How does a protein grip a surface that is both charged and greasy? The site considered here, on a DUF7674 domain-containing protein from Promicromonospora citrea, sets acidic helices beside a loop containing tryptophan and proline. Covering such a surface displaces water, which is favorable for hydrocarbon but costly for any polar group left without a partner.

The binder is a nanobody with three variable loops, CDR1, CDR2 and CDR3, and each chain is numbered sequentially rather than by an antibody convention. All structures and outcomes here come from computational prediction and assessment of the interface, not from measurement. Each variant is compared with the parent sequence, meaning the best design up to that point.

Target sequence: MNSAERTVVDLVREIPYFEDVLLAHSFAPDVVLPHVFFSLVLEEVMADFNSSANSFDRAALFAFLERCLAGRQEEVVEVVTTSFIDDLPWPGQEGEEIVDELPPLLAEEYRRSHSTG

Starting nanobody: QVQLQESGGGTVQPGGSLKLSCSAAPEIASRITQVGWFRQAPGQEREFVAGINLRRGITYYADSVKGRFTISRDNAMNAVYLQMNSVKAEDTAVYYCAARAVLYDEDEFERKLYWGQGTQVTVSS

Predicted structure:
Amino acid sequence: MNSAERTVVDLVREIPYFEDVLLAHSFAPDVVLPHVFFSLVLEEVMADFNSSANSFDRAALFAFLERCLAGRQEEVVEVVTTSFIDDLPWPGQEGEEIVDELPPLLAEEYRRSHSTG
Amino acid sequence: QVQLQESGGGTVQPGGSLKLSCSAAPEIASRITQVGWFRQAPGQEREFVAGINLRRGITYYADSVKGRFTISRDNAMNAVYLQMNSVKAEDTAVYYCAARAVLYDEDEFERKLYWGQGTQVTVSS
């Protein structure tokens, strides 16, 4: 199991709310698909944020992702940036206010990928 | 050399329609993961209009254009369009396409954001 696959398992261990996402993200047992998983995590986050449901600890999720970036393992950084951060709302898009909740490393990556000039 | 090229701008009457195109140079086309349309009116900041995630087919819109504009892609994956319907005077702006590409070279990973040069849309009676 590579570092990105291990990160998926660690996230679910830390935030059990995402166990259903892990079980649903692949129809092959034993297979972990990190890009698919984090894409589904983002969808869940945005649905929860936009509805104000507060179904899970969003700050804990962002702290987890912040540690992923701080760890600087290329496979993990690639997954978090391309399958989570890059899909966060642009300025002017519904839910853009979630960006105000990002810790520093996530916020920096967001600004790099969402610069308008 | 130009990496993204917009076309389709021009003058249109209020309530009319216009279709913008954004095409990518072949060198980057297969690596593009997201495309967005932005606009800038004189004296204003560049603002988001619409976007598409090419990996998932998910589309996004600014509140000001929801229901009037549609972003879509060519099945050949070489072009992305912005269909502008029911246009208003406040839609007058220079429209830019932007594309996010993921580049992977040996042990390096890089994300780039490319911008087109812009195409003018003018809504006037």

## Variant 1: Position 34

Changing the binder's glutamine 34 to lysine, in CDR1, leaves predicted binding about the same. The glutamine hydrogen-bonds to the target's Asp87 and the backbone of Asp86. The lysine instead forms a salt bridge with Asp87 and a hydrogen bond to the backbone of Thr82. One set of polar interactions seems to replace another of similar value, and the parent sequence stays.

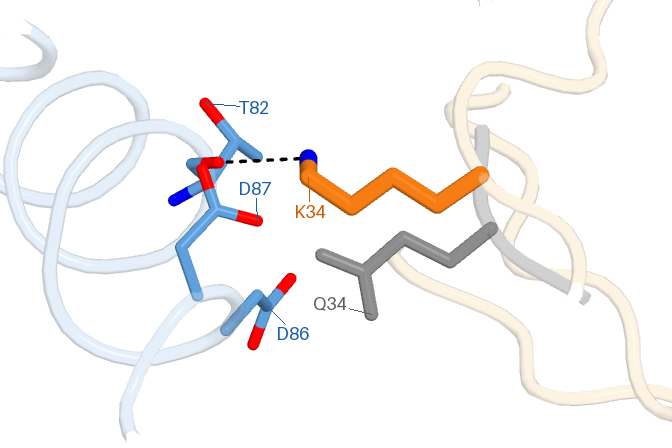
Glutamine 34 to lysine near Thr82, Asp86 and Asp87, with the old side chain in gray, the new one in orange and target residues in blue. Each close-up shows one of several predicted models, with close polar atoms joined by dashes; a bond that most other predictions lack is treated as absent in the text.

## Variant 2: Position 104

In CDR3, tyrosine 104 to phenylalanine is predicted to weaken binding. Removing the hydroxyl leaves the nanobody without a reliable modelled placement on the target. The tyrosine has no consistent target contact in this parent sequence, so the contacts do not explain the loss. The tyrosine is retained.

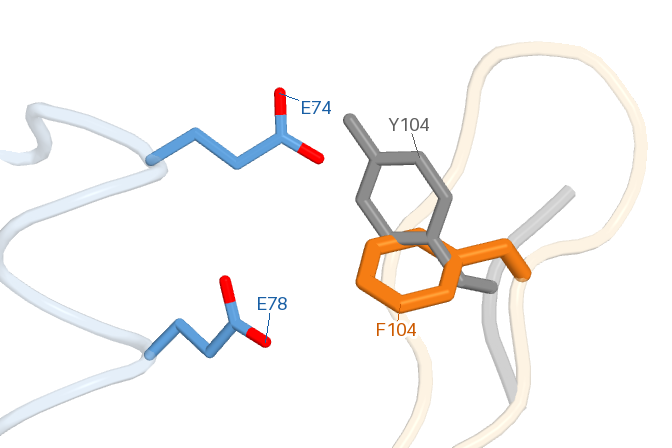
Tyrosine 104 to phenylalanine, with the target's Glu74 and Glu78.

## Variant 3: Position 53

The CDR2 substitution asparagine 53 to histidine is also predicted to weaken binding. The asparagine donates a hydrogen bond to the target's Asp87, whereas the histidine variant has no dependable binding arrangement. Histidine can donate hydrogen bonds too, but its bulkier ring may not fit the geometry that suits the small amide. Asn53 stays.

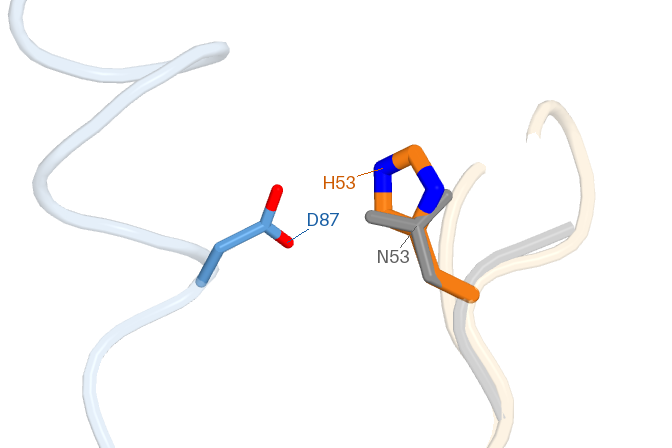
Asparagine 53 to histidine, overlaid on the parent's pose beside the target's Asp87.

## Variant 4: Positions 34, 107 and 108

Glutamine 34 to lysine returns, now with aspartate 107 to glycine and glutamate 108 to serine in CDR3. Together they are predicted to strengthen binding, and all three enter the parent sequence.

This time Lys34 hydrogen-bonds to the target's His114 and to the backbone of Asp86 and Leu88, while lying against Trp90. Positions 107 and 108 only graze the target's Glu74, before and after. Elsewhere, the binder's Arg55 gains a salt bridge with Asp87 and its Ala98 meets Trp90, while its Arg100 loses a hydrogen bond to the backbone of the target's Ser113.

Removing two negative charges near an acidic helix plausibly eases repulsion. The lysine alone made little difference, but we cannot tell how the three substitutions share the gain.

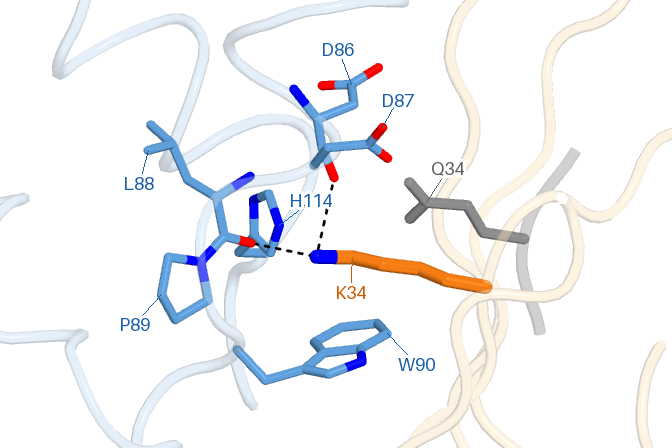
Glutamine 34 to lysine among the target's Asp86, Asp87, Leu88, Pro89, Trp90 and His114.

## Variant 5: Positions 55, 111 and 113

Arginine 55 to leucine in CDR2, combined with arginine 111 to serine and leucine 113 to lysine in CDR3, is predicted to weaken binding sharply. In the parent sequence, Arg55 pairs with the target's Asp87, Arg111 pairs with Asp86 and Glu109, and Leu113 rests against Trp90 and the stretch from Ser113 to Ser115. No convincing complex emerges for the variant. Losing salt bridges while putting a charge into a packed position could account for this, although no single substitution can be blamed. The set is dropped.

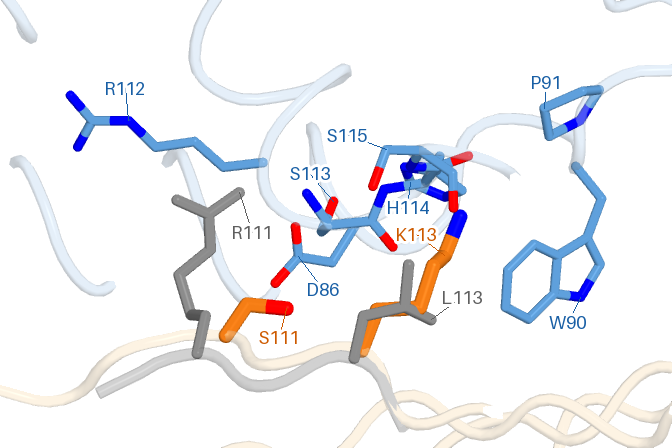
Arginine 111 to serine and leucine 113 to lysine, overlaid on the parent's pose near the target's Asp86, Trp90 and Arg112 to Ser115.

## Variant 6: Position 108

Serine 108 to threonine adds just a methyl group and is predicted to weaken binding. The serine brushes the target's Glu74, while the threonine makes no lasting contact. Farther away, the binder's Lys34 loses its hold on Trp90 and on the backbone of Asp86 and Leu88. A branched residue may alter the shape of CDR3 and so shift the whole interface. The serine remains.

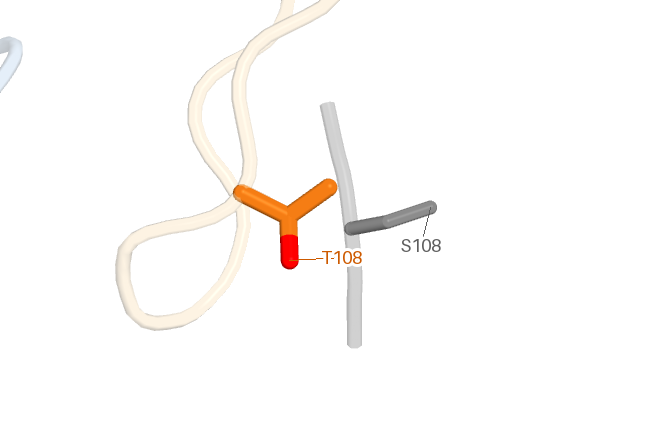
Serine 108 to threonine, with the old binder overlaid on the new pose and no target residue close enough to draw.

## Variant 7: Positions 36, 56 and 104

Weaker binding is predicted for glycine 36 to serine in CDR1, arginine 56 to glutamate in CDR2 and tyrosine 104 to isoleucine in CDR3, made together. Position 36 stays at the fringe of the target's Trp90. Arg56 forms salt bridges with the target's Glu43 and Asp87, but the glutamate merely skims Val36 and Ser39. Tyr104, which in this parent sequence hydrogen-bonds to the target's Glu78, gives way to a side chain with no stable contact.

The binder's Lys34 also shifts from Trp90 toward Thr82 and Asp87. The loss of partners for the target's acids is a likely cause, though the effects cannot be separated. None of the three is kept.

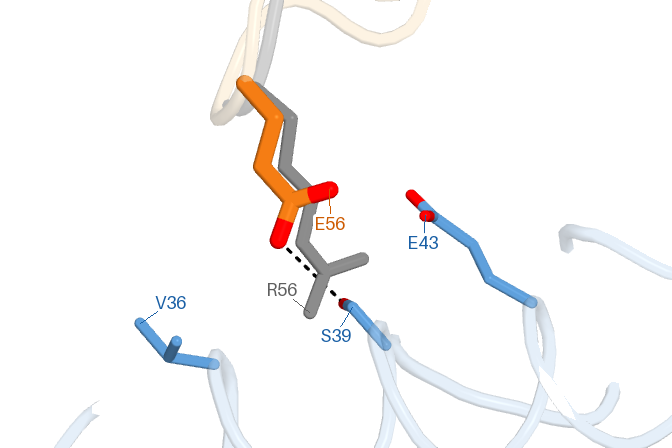
Arginine 56 to glutamate near the target's Val36, Ser39 and Glu43, with the old binder overlaid on the new pose.

## Variant 8: Position 109

Enlarging phenylalanine 109 to tryptophan, in CDR3, is predicted to weaken binding greatly. The phenyl ring lies along a target helix, touching Glu74, Val77, Glu78 and Thr82. With tryptophan, the nanobody finds no well-defined position. The larger ring may simply not fit, a reminder that aromatic residues are not interchangeable. Phe109 stays.

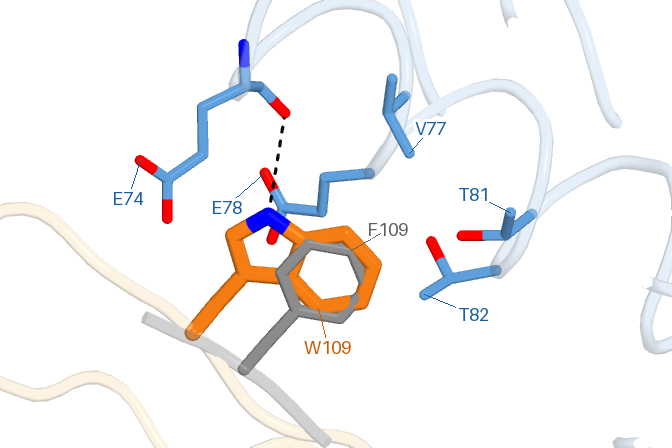
Phenylalanine 109 to tryptophan beside the target's Glu74, Val77, Glu78, Thr81 and Thr82.

## Variant 9: Position 60

For tyrosine 60 to phenylalanine, in CDR2, the prediction is much weaker binding. The tyrosine leans against the target's Gln93, and the variant's placement becomes uncertain. No hydrogen bond to the target is seen for the lost hydroxyl, so the contacts leave the size of this effect unexplained. The parent sequence is unchanged.

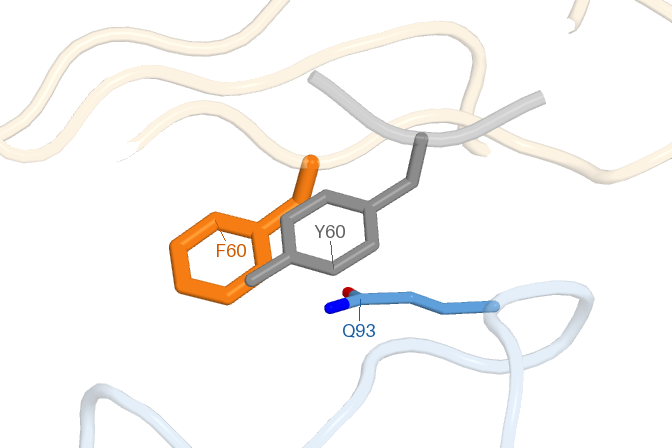
Tyrosine 60 to phenylalanine next to the target's Gln93.

## Variant 10: Position 106

Glutamate 106 to glycine, in CDR3, is predicted to strengthen binding. Neither residue makes a persistent contact with the target, so any explanation is indirect. Electrostatic forces act at a distance, and one less negative charge may suit this acidic surface. Glycine may also let the loop bend more comfortably. Gly106 is carried forward.

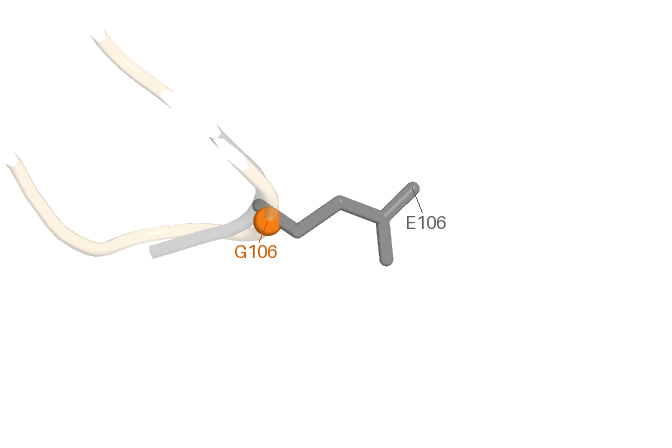
Glutamate 106 to glycine, with no target residue close enough to draw.

## Variant 11: Position 113

Replacing leucine 113 with glutamine is predicted to weaken binding. The leucine nestles against the target's Trp90, Ser113, His114 and Ser115. The glutamine still touches Trp90 and His114 and adds a hydrogen bond to the backbone of Ser115, while the binder's Trp115 loses its own bond to that backbone. A new hydrogen bond apparently does not make up for poorer nonpolar packing, and the leucine is kept.

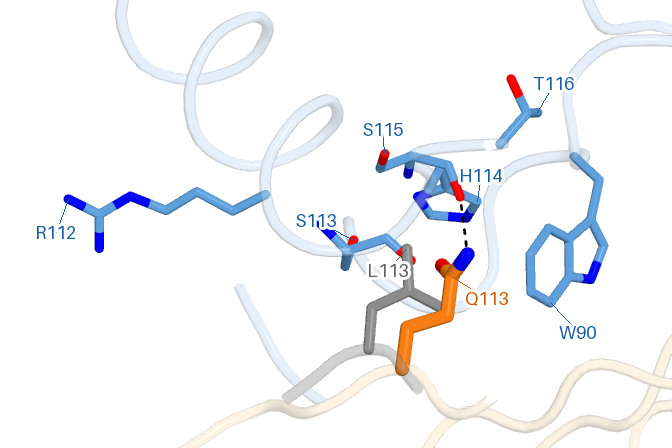
Leucine 113 to glutamine, with the target's Trp90 and Arg112 to Thr116.

## Variant 12: Position 56

A large weakening of binding is predicted for arginine 56 to phenylalanine. The arginine's salt bridge with the target's Glu43 is exchanged for ring contacts with Val36 and Ser39. The binder's Lys34 again leaves Trp90 and its backbone partners at Asp86 and Leu88. As with the glutamate in variant 7, the result suggests that a positive charge suits this edge of the site. Arg56 remains.

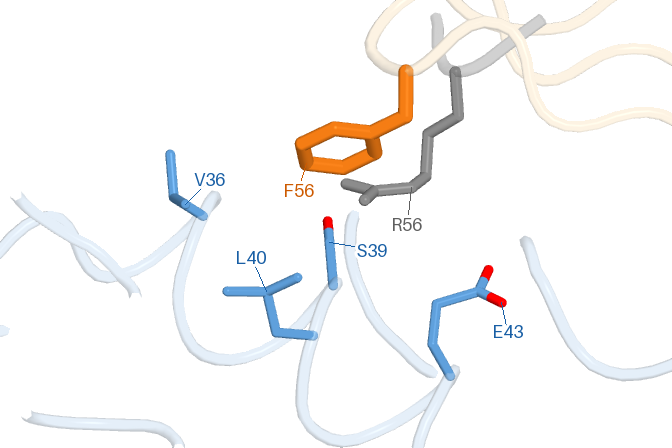
Arginine 56 to phenylalanine near the target's Val36, Ser39, Leu40 and Glu43.

## Variant 13: Position 31

In CDR1, arginine 31 to serine is predicted to strengthen binding. Neither side chain engages the target consistently, and the contacts offer no explanation. Notice that this removes a positive charge, so making the nanobody more positive cannot be the whole recipe. Ser31 joins the parent sequence.

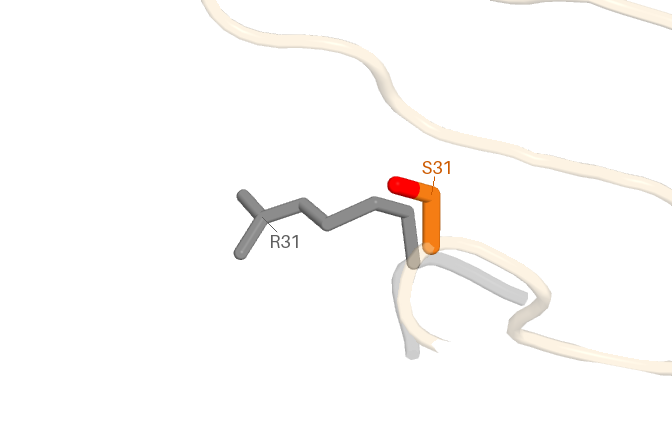
Arginine 31 to serine, with no target residue near enough to be shown.

## Variant 14: Positions 36, 100 and 109

Combining glycine 36 to tyrosine with the CDR3 substitutions arginine 100 to proline and phenylalanine 109 to serine is predicted to weaken binding severely. In the parent sequence, Gly36 sits at the edge of the target's Trp90, Arg100 touches Trp90 and Ser113 and pairs with Asp86, and Phe109 covers the helix around Val77. The variant yields no trustworthy complex. Crowding by tyrosine, backbone strain from proline and loss of the phenyl ring are all possible causes. The combination is discarded.

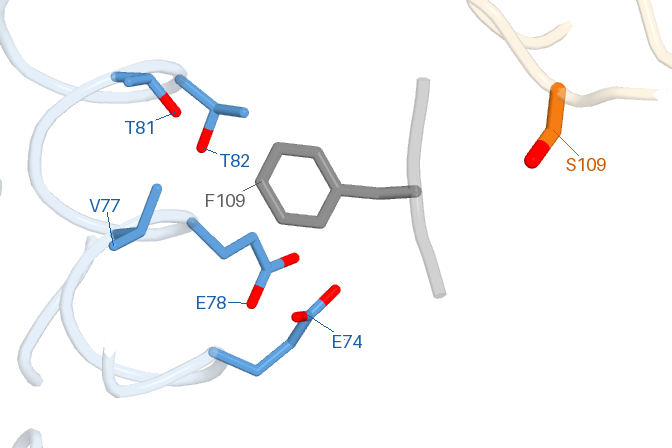
Phenylalanine 109 to serine, overlaid on the parent's pose by the target's Glu74, Val77, Glu78, Thr81 and Thr82.

## Variant 15: Position 113

Leucine 113 to glutamate is predicted to weaken binding drastically. The leucine's contacts with the target's Trp90 and Ser113 to Ser115 give way to an unresolved binding arrangement. Stripping water from a carboxylate costs more than stripping it from an amide, which may be why glutamate fares worse than glutamine did. With the lysine of variant 5, this points to a nonpolar position, and Leu113 stays.

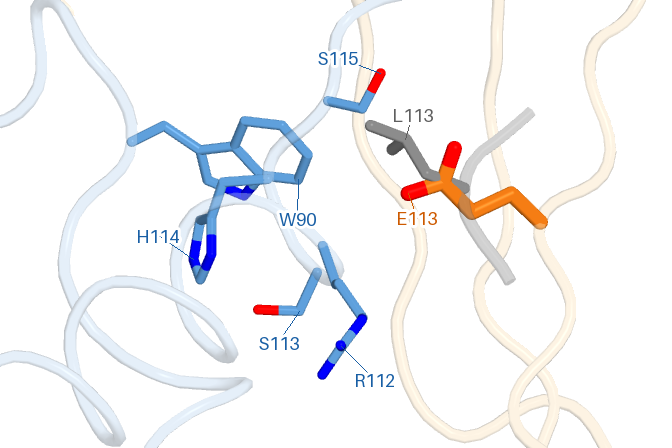
Leucine 113 to glutamate, with the target's Trp90 and Arg112 to Ser115.

## Variant 16: Position 55

With arginine 55 to glycine, binding is predicted to be far weaker. The arginine forms a salt bridge with the target's Asp87 and a hydrogen bond to the backbone of Thr82, and glycine provides neither. The binder's Lys34 takes over those partners but abandons Trp90 and the backbone of Asp86 and Leu88. One cation seemingly cannot serve both places. Arg55 is retained.

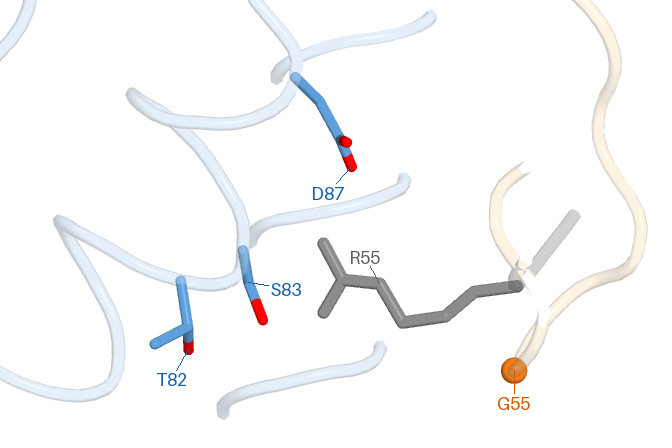
Arginine 55 to glycine beside the target's Thr82, Ser83 and Asp87.

## Variant 17: Position 100

Arginine 100 to isoleucine is predicted to strengthen binding substantially. The arginine lies against the target's Asp86, Trp90 and Ser113, forming a salt bridge with Asp86. The isoleucine gives up that bridge and fits against Trp90, Ser113 and His114. The binder's Arg111 gains a hydrogen bond to Ser113, while its Lys34 packs less closely with His114.

Why might losing a salt bridge help? Arg111 already pairs with Asp86, so Arg100 may be a redundant charge in a spot better filled by a compact hydrocarbon. Ile100 is adopted.

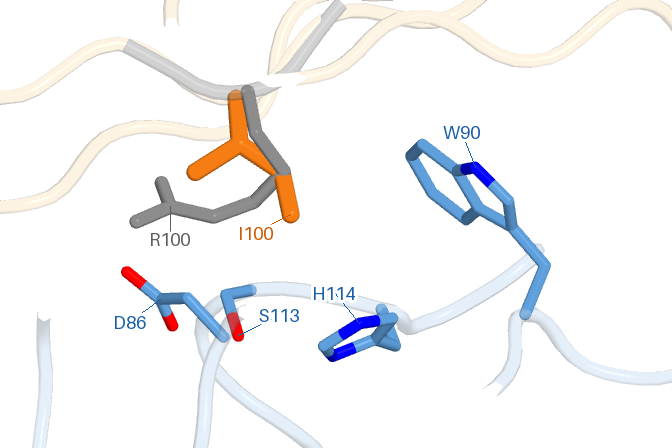
Arginine 100 to isoleucine among the target's Asp86, Trp90, Ser113 and His114.

## What the predictions favor

Variant 17 is the best design overall, with a confidently modelled interface and much stronger predicted binding than the starting nanobody. It carries the new residues Ser31, Lys34, Ile100, Gly106, Gly107 and Ser108.

Final nanobody: QVQLQESGGGTVQPGGSLKLSCSAAPEIASSITKVGWFRQAPGQEREFVAGINLRRGITYYADSVKGRFTISRDNAMNAVYLQMNSVKAEDTAVYYCAAIAVLYDGGSFERKLYWGQGTQVTVSS

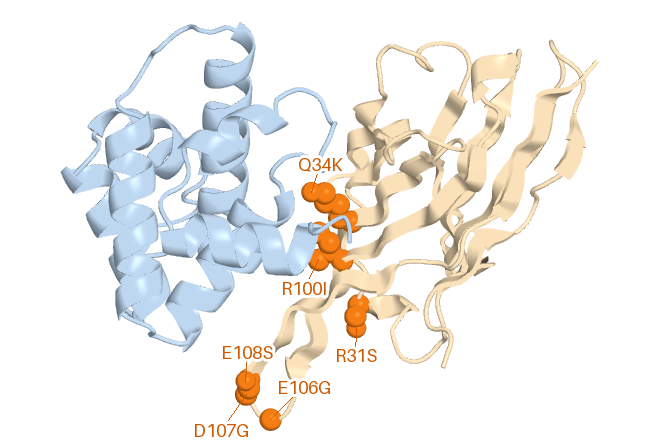
The final complex, with the target in pale blue, the binder in pale orange and side chains that differ from the start as orange spheres.

The predictions favor a nonpolar cluster around the target's Trp90, built from the binder's Ile100 and Leu113 along with Ala98 and the framework residues Phe38 and Phe48. They also favor phenylalanine at binder position 109, against the helix carrying Val77, and tyrosine at 60, beside the target's Gln93.

Around these contacts, the favored side chains are cations and hydrogen-bond donors with specific target partners. Lys34 meets the backbone of Asp86 and Leu88, Arg55 the backbone of Thr82, Arg56 reaches Glu43, and Arg111 pairs with Asp86 and Glu109. Asn53 and Tyr104 supply hydrogen bonds to Asp87 and Glu78. At binder positions 106 to 108, small uncharged residues are preferred.

In these models, the things to avoid are polar or charged residues at binder position 113, arginine in place of isoleucine at 100, bulkier replacements at 53, 108 and 109, and removal of the arginines at 55 and 56 or the tyrosine hydroxyls at 60 and 104.